The starting design was an antibody Fv modelled against the loops of a Microbacteriaceae transferase, possibly just one domain of the enzyme. All structures and binding effects described here were computed, not measured.

Target: MARIWEEVETDSGEVSRYRRHGNGRGFVAPGAMVDATAFLDERSYVEKGARVGARAFIGAGSWIESGATVGVGAFIGANVRVGADARIGAGARLGSHSRIGSDVTISPGMRVPSDERIASGSVVRHPHEHPTAA

Starting design: VH: EVQLQESGPSLVKPSQTLSLTCSVTGDSITNTRLSWIRKFPGNKLEYMGYILAGDVTYYHPSLKSRISITRDTSKNQYYLQLNSVTTEDTATYYCASRINGVWGAGTTVTVSS VL: DIVLTQSPATLSVTPGDSVSLSCRASQSVEDDLHWYQQKSHESPRLLIKYISQSASGIPSRFSGSGSGTDFTLSINSVETEDFGMYFCQQLKKDPYTFGGGTKLEIK

Residues are numbered sequentially along each chain. Heavy R33 and R98 formed salt bridges with target D85, heavy N31 and A53 rested against target R51, and heavy L52 and V56 together covered target G31, K48 and G49. Light Y50 lay across target S102, D103, S120 and G121, while light D31 and Q53 hydrogen-bonded to target S120.

## Mutant 1

Heavy A53→P + Y58→E + I99→D came with light K92→R. A53 had leaned on target R51 and I99 had grazed target R87; the other two lacked steady contacts. The combination was predicted to strengthen binding and became the parent.

Heavy E58 now paired with target K48, and heavy P53 brushed target G31, M33, G49 and R51. Elsewhere, light E30 gained a salt bridge to target R81, and heavy R33 a hydrogen bond to the target S66 backbone. These gains probably outweighed two like-charge approaches: heavy D99 near target D103, and light R92 near target R81.

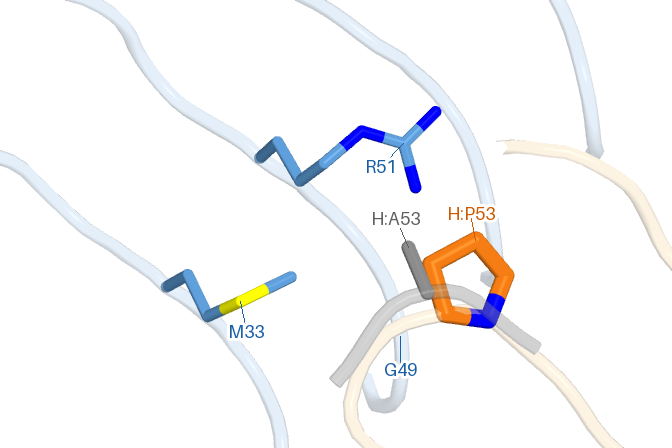
Heavy A53→P beside target M33, G49 and R51, with the old side chain gray, the new one orange and target residues blue. These views use one predicted model apiece and draw its polar contacts as dashes; some don't hold up in repeat predictions, and the text doesn't count them.

## Mutant 2

Heavy N31→Y + light E30→Q replaced an asparagine grazing target R51 and the glutamate paired with target R81. Predicted binding weakened sharply. The tyrosine settled against R51, but the glutamine made no steady contact, suggesting that added packing could not repay the lost salt bridge.

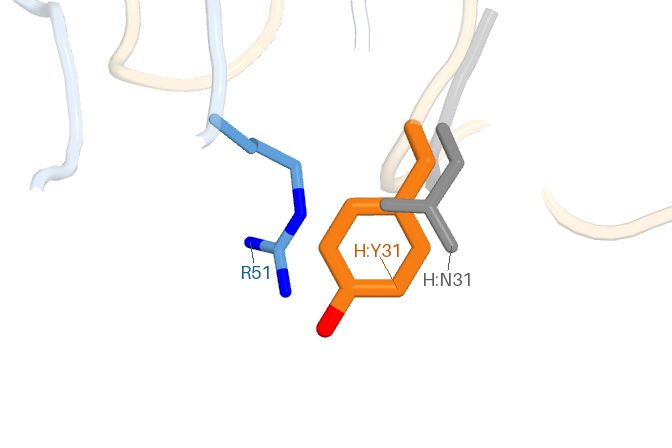
Heavy N31→Y beside target R51.

## Mutant 3

Heavy E58→Q + light E30→S neutralized the partners of target K48 and R81. This was a far poorer predicted binder. The pose shifted, Q58 only skimmed K48, and S30 had no lasting contact. These basic target residues seemed to need opposite charges, which merely polar side chains cannot supply.

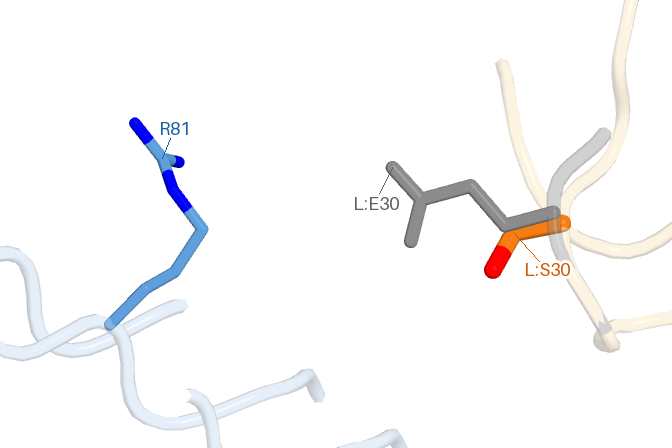
Light E30→S beside target R81.

## Mutant 4

Heavy T30→I + E58→D + D99→T accompanied light D32→K. T30 had no steady contact, E58 had paired with target K48, D99 had sat near target D103, and D32 had hydrogen-bonded to target S102. Binding was predicted to weaken greatly.

The antibody adopted a different pose, with heavy D58 bridging to target R99 and R117, and heavy T99 bonding to the target backbone at D11 and G13. A shorter acid and a reversed light-chain charge may have undermined the original fit.

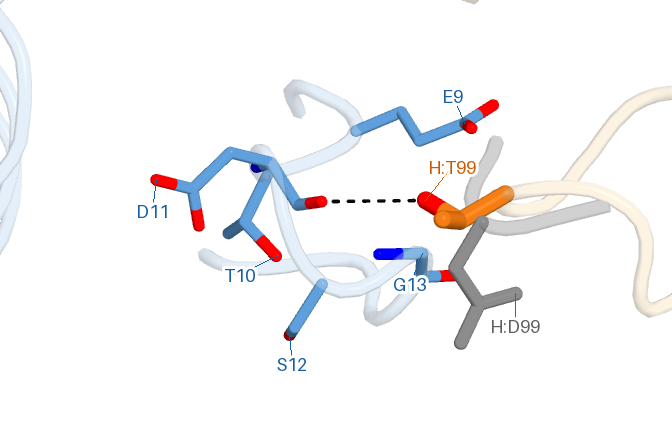
Heavy D99→T near target E9 through G13, with the parent overlaid on the mutant's pose.

## Mutant 5

In heavy R33→T + light S52→E, the old arginine had held target D85 and the S66 backbone, while the serine had no steady partner. The mutant was a much poorer predicted binder and could not be placed reliably. Threonine lacks arginine's reach and charge, a plausible cause.

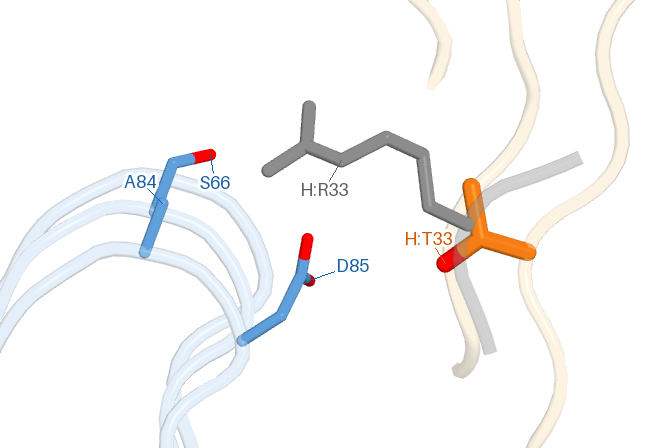
Heavy R33→T beside target S66, A84 and D85.

## Mutant 6

Heavy L34→W + light D32→N altered a leucine without steady target contact and the aspartate bonded to target S102. The result was a better predicted binder, and both changes passed into the new parent.

N32 kept the hydrogen bond, and W34 stayed out of steady contact. Around them, heavy Y50 came to rest on target K48, heavy R98 paired with target D103, and light D31 packed against target S120. Removing a negative charge near acidic D103 may have helped, or tryptophan may have reshaped the loop carrying heavy R33; the effects were not separated.

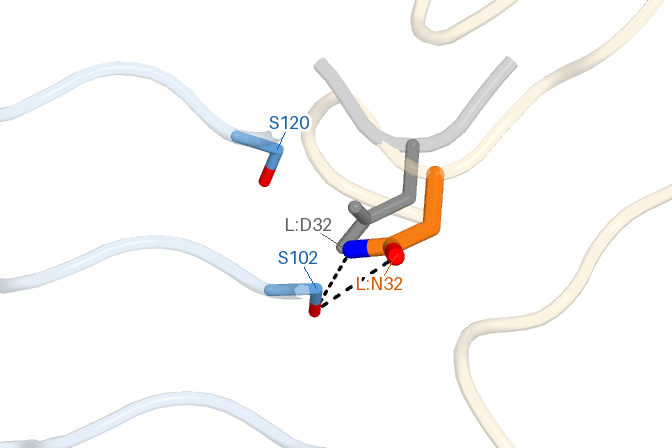
Light D32→N beside target S102 and S120.

## Mutant 7

The changes were heavy T32→D + R33→S + Y50→W + V56→Y. T32 had grazed target R87, R33 had held target D85 and S66, and Y50 and V56 had lain against target K48, with V56 also meeting G31. Predicted binding fell steeply, leaving no dependable pose. Losing the arginine could explain this, as could crowding by the larger aromatics.

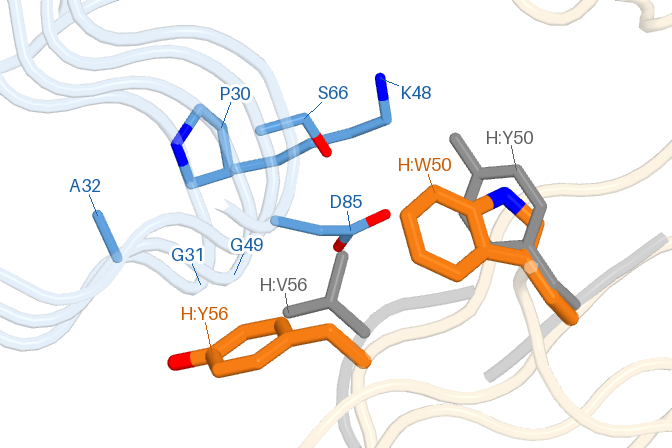
Heavy V56→Y + Y50→W, overlaid on the parent's pose near target G31, K48 and G49.

## Mutant 8

Heavy R33→K + W34→L + D99→R joined light R92→K. R33 had engaged target D85 and S66, W34 had no steady contact, D99 had neighboured target D103, and R92 had paired with target E65 near R81. The set was predicted to weaken binding severely, and no reliable pose emerged. Lysine keeps the charge but not arginine's flat, hydrogen-bonding guanidinium, which may have mattered at either site, though the other changes cloud that reading.

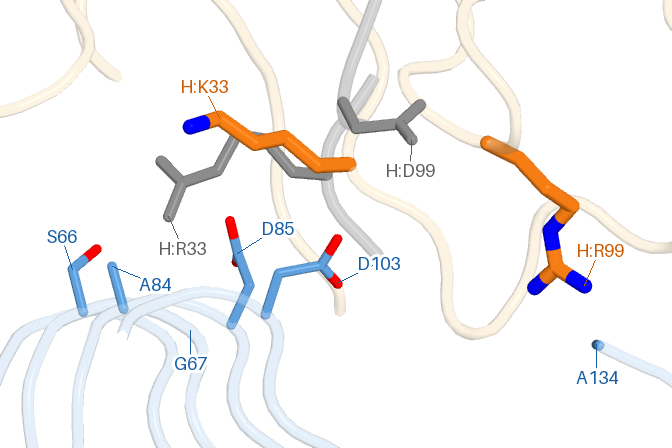
Heavy D99→R + R33→K, overlaid on the parent's pose near target S66, D85 and D103.

## Mutant 9

Heavy T30→I + T32→S replaced one threonine lacking steady contact and another brushing target R87. Predicted binding was essentially unchanged, so the parent stayed. S32 hydrogen-bonded to R87 and I30 found no partner. An exposed hydrogen bond may add little because it replaces bonds to water.

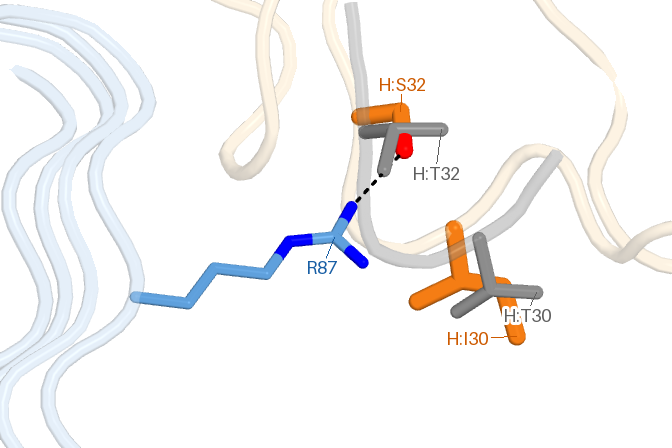
Heavy T32→S + T30→I with target R87.

## Mutant 10

Heavy R98→N + light Y50→R changed two partners of target D103: the arginine had formed a salt bridge, and the tyrosine had hydrogen-bonded to it while also covering target S120 and G121. A far poorer predicted binder resulted, with uncertain placement. The new arginine apparently could not replace both the old charge pair and the ring's packing.

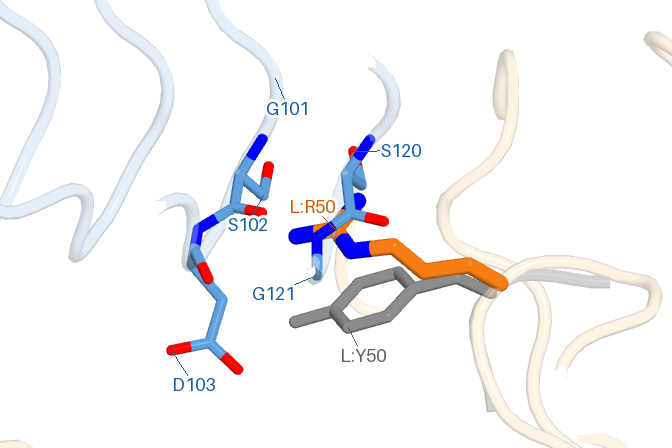
Light Y50→R, overlaid on the parent's pose near target S102, D103, S120 and G121.

## Mutant 11

Heavy N31→K + L52→I + G54→N came with light Y50→T. On the target, N31 had touched R51, L52 had covered K48 and G49, G54 had skimmed M33, and Y50 had lain over D103, S120 and G121. Modelled binding was much weaker, and the pose was unresolved. Loss of the ring and repulsion between the new lysine and R51 were both possible causes.

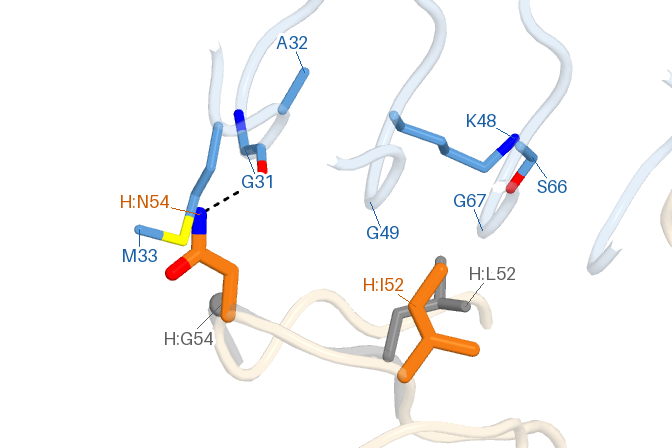
Heavy L52→I + G54→N near target M33, K48 and G49.

## Mutant 12

Heavy R33→A + P53→A + G54→I accompanied light K93→G. R33 had held target D85 and S66, P53 and G54 had lightly touched the patch around target M33, and K93 had no steady partner. These changes were predicted to weaken binding greatly. No trustworthy pose remained, probably in part because alanine can make neither of the arginine's polar contacts.

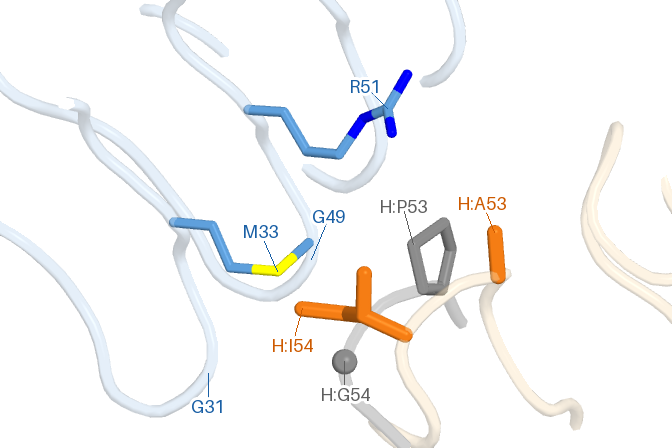
Heavy G54→I + P53→A, overlaid on the parent's pose near target G31, M33, G49 and R51.

## Mutant 13

Heavy R33→L + Y50→I + L52→V + G54→N altered the partner of target D85 and S66, two residues against target K48, and the glycine grazing target M33. Predicted binding dropped far below the parent's, without a reliable pose. Leucine cannot pair with an acid, and the smaller side chains may have thinned the packing around K48.

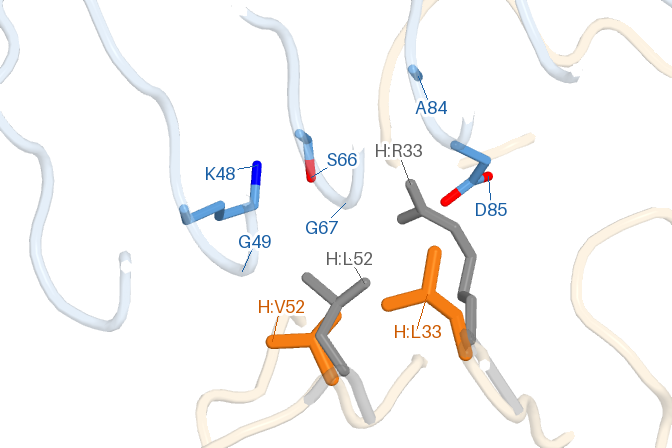
Heavy L52→V + R33→L, overlaid on the parent's pose near target K48, G49, S66 and D85.

## Mutant 14

Heavy T32→S + N100→Q changed the threonine grazing target R87 and an asparagine without steady contact. Predicted binding stayed about level, and the parent was retained. Neither new residue held a contact, suggesting that the serine's earlier bond to R87 was marginal.

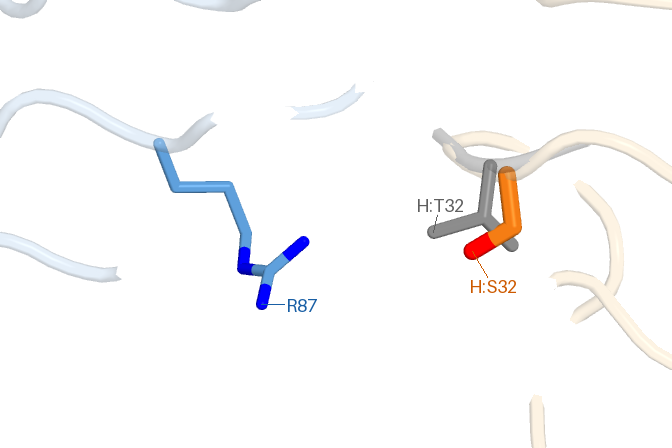
Heavy T32→S with target R87.

## Mutant 15

Heavy R33→H + L52→N replaced the arginine at target D85 and S66 and the leucine over target K48 and G49. This made a much poorer predicted binder, with no settled pose. Histidine, shorter and mostly neutral, probably could not sustain the salt bridge, while asparagine offered less nonpolar surface than leucine.

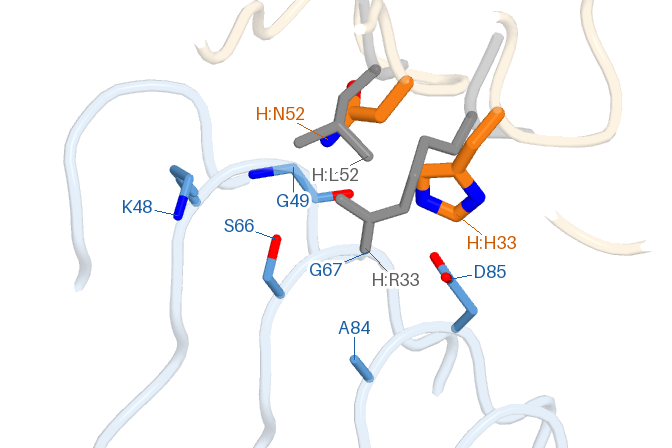
Heavy L52→N + R33→H, overlaid on the parent's pose near target K48, G49, S66 and D85.

## Mutant 16

Heavy R33→L + L52→V joined light Y50→H + R92→Y. The old residues' target partners had included D85, K48, D103 and E65, respectively. Binding was predicted to weaken sharply. The model gave no dependable placement, plausibly because both chains gave up salt bridges and packing at once.

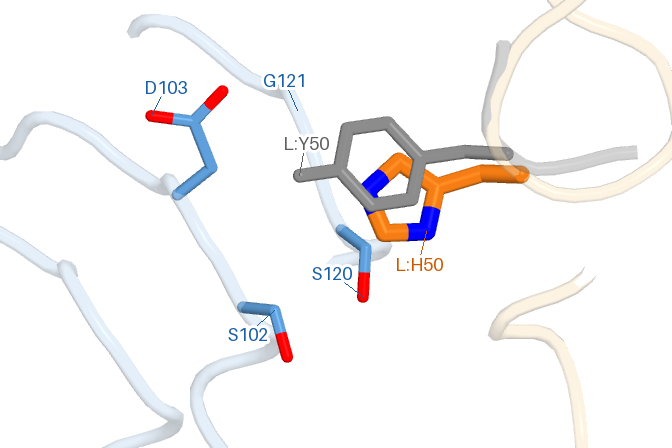
Light Y50→H, overlaid on the parent's pose near target S102, D103, S120 and G121.

## The resulting design

Mutant 6 was the best overall, carrying heavy L34→W + A53→P + Y58→E + I99→D and light D32→N + K92→R. It was a far better predicted binder than the start, with an interface modelled at moderate confidence.

Final design: VH: EVQLQESGPSLVKPSQTLSLTCSVTGDSITNTRWSWIRKFPGNKLEYMGYILPGDVTEYHPSLKSRISITRDTSKNQYYLQLNSVTTEDTATYYCASRDNGVWGAGTTVTVSS VL: DIVLTQSPATLSVTPGDSVSLSCRASQSVEDNLHWYQQKSHESPRLLIKYISQSASGIPSRFSGSGSGTDFTLSINSVETEDFGMYFCQQLRKDPYTFGGGTKLEIK

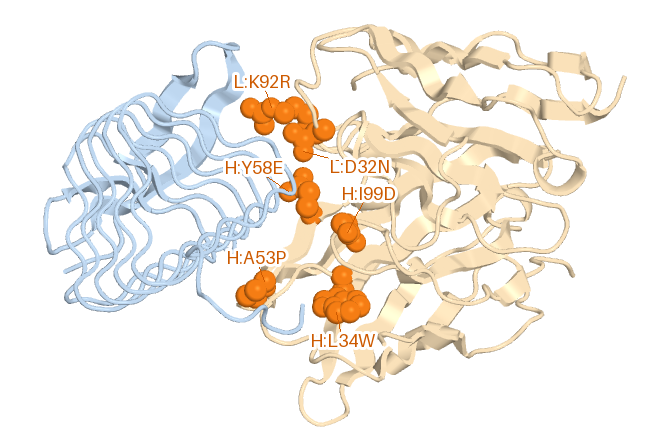
The final complex, with the target pale blue, the binder pale orange and side chains that differ from the start as orange spheres.

The predictions favor matching this target's charges locally: arginines at heavy 33, heavy 98 and light 92 for target D85, D103 and E65; acids at heavy 58 and light 94 for target K48; and glutamate at light 30 for target R81. They also favor aromatic or nonpolar packing around K48 from heavy Y50, L52 and V56, a tyrosine at light 50 over target D103, S120 and G121, and hydrogen-bonding side chains at light 31, 32 and 53 for target S102 and S120.

The changes to avoid are replacements of heavy R33, L52 or E58 and of light E30 or Y50. Each repeatedly accompanied large predicted losses, although always alongside other changes, so no single cost was isolated. The substitutions tried at heavy 30, 32 and 100 made little predicted difference when the rest of the interface was left intact.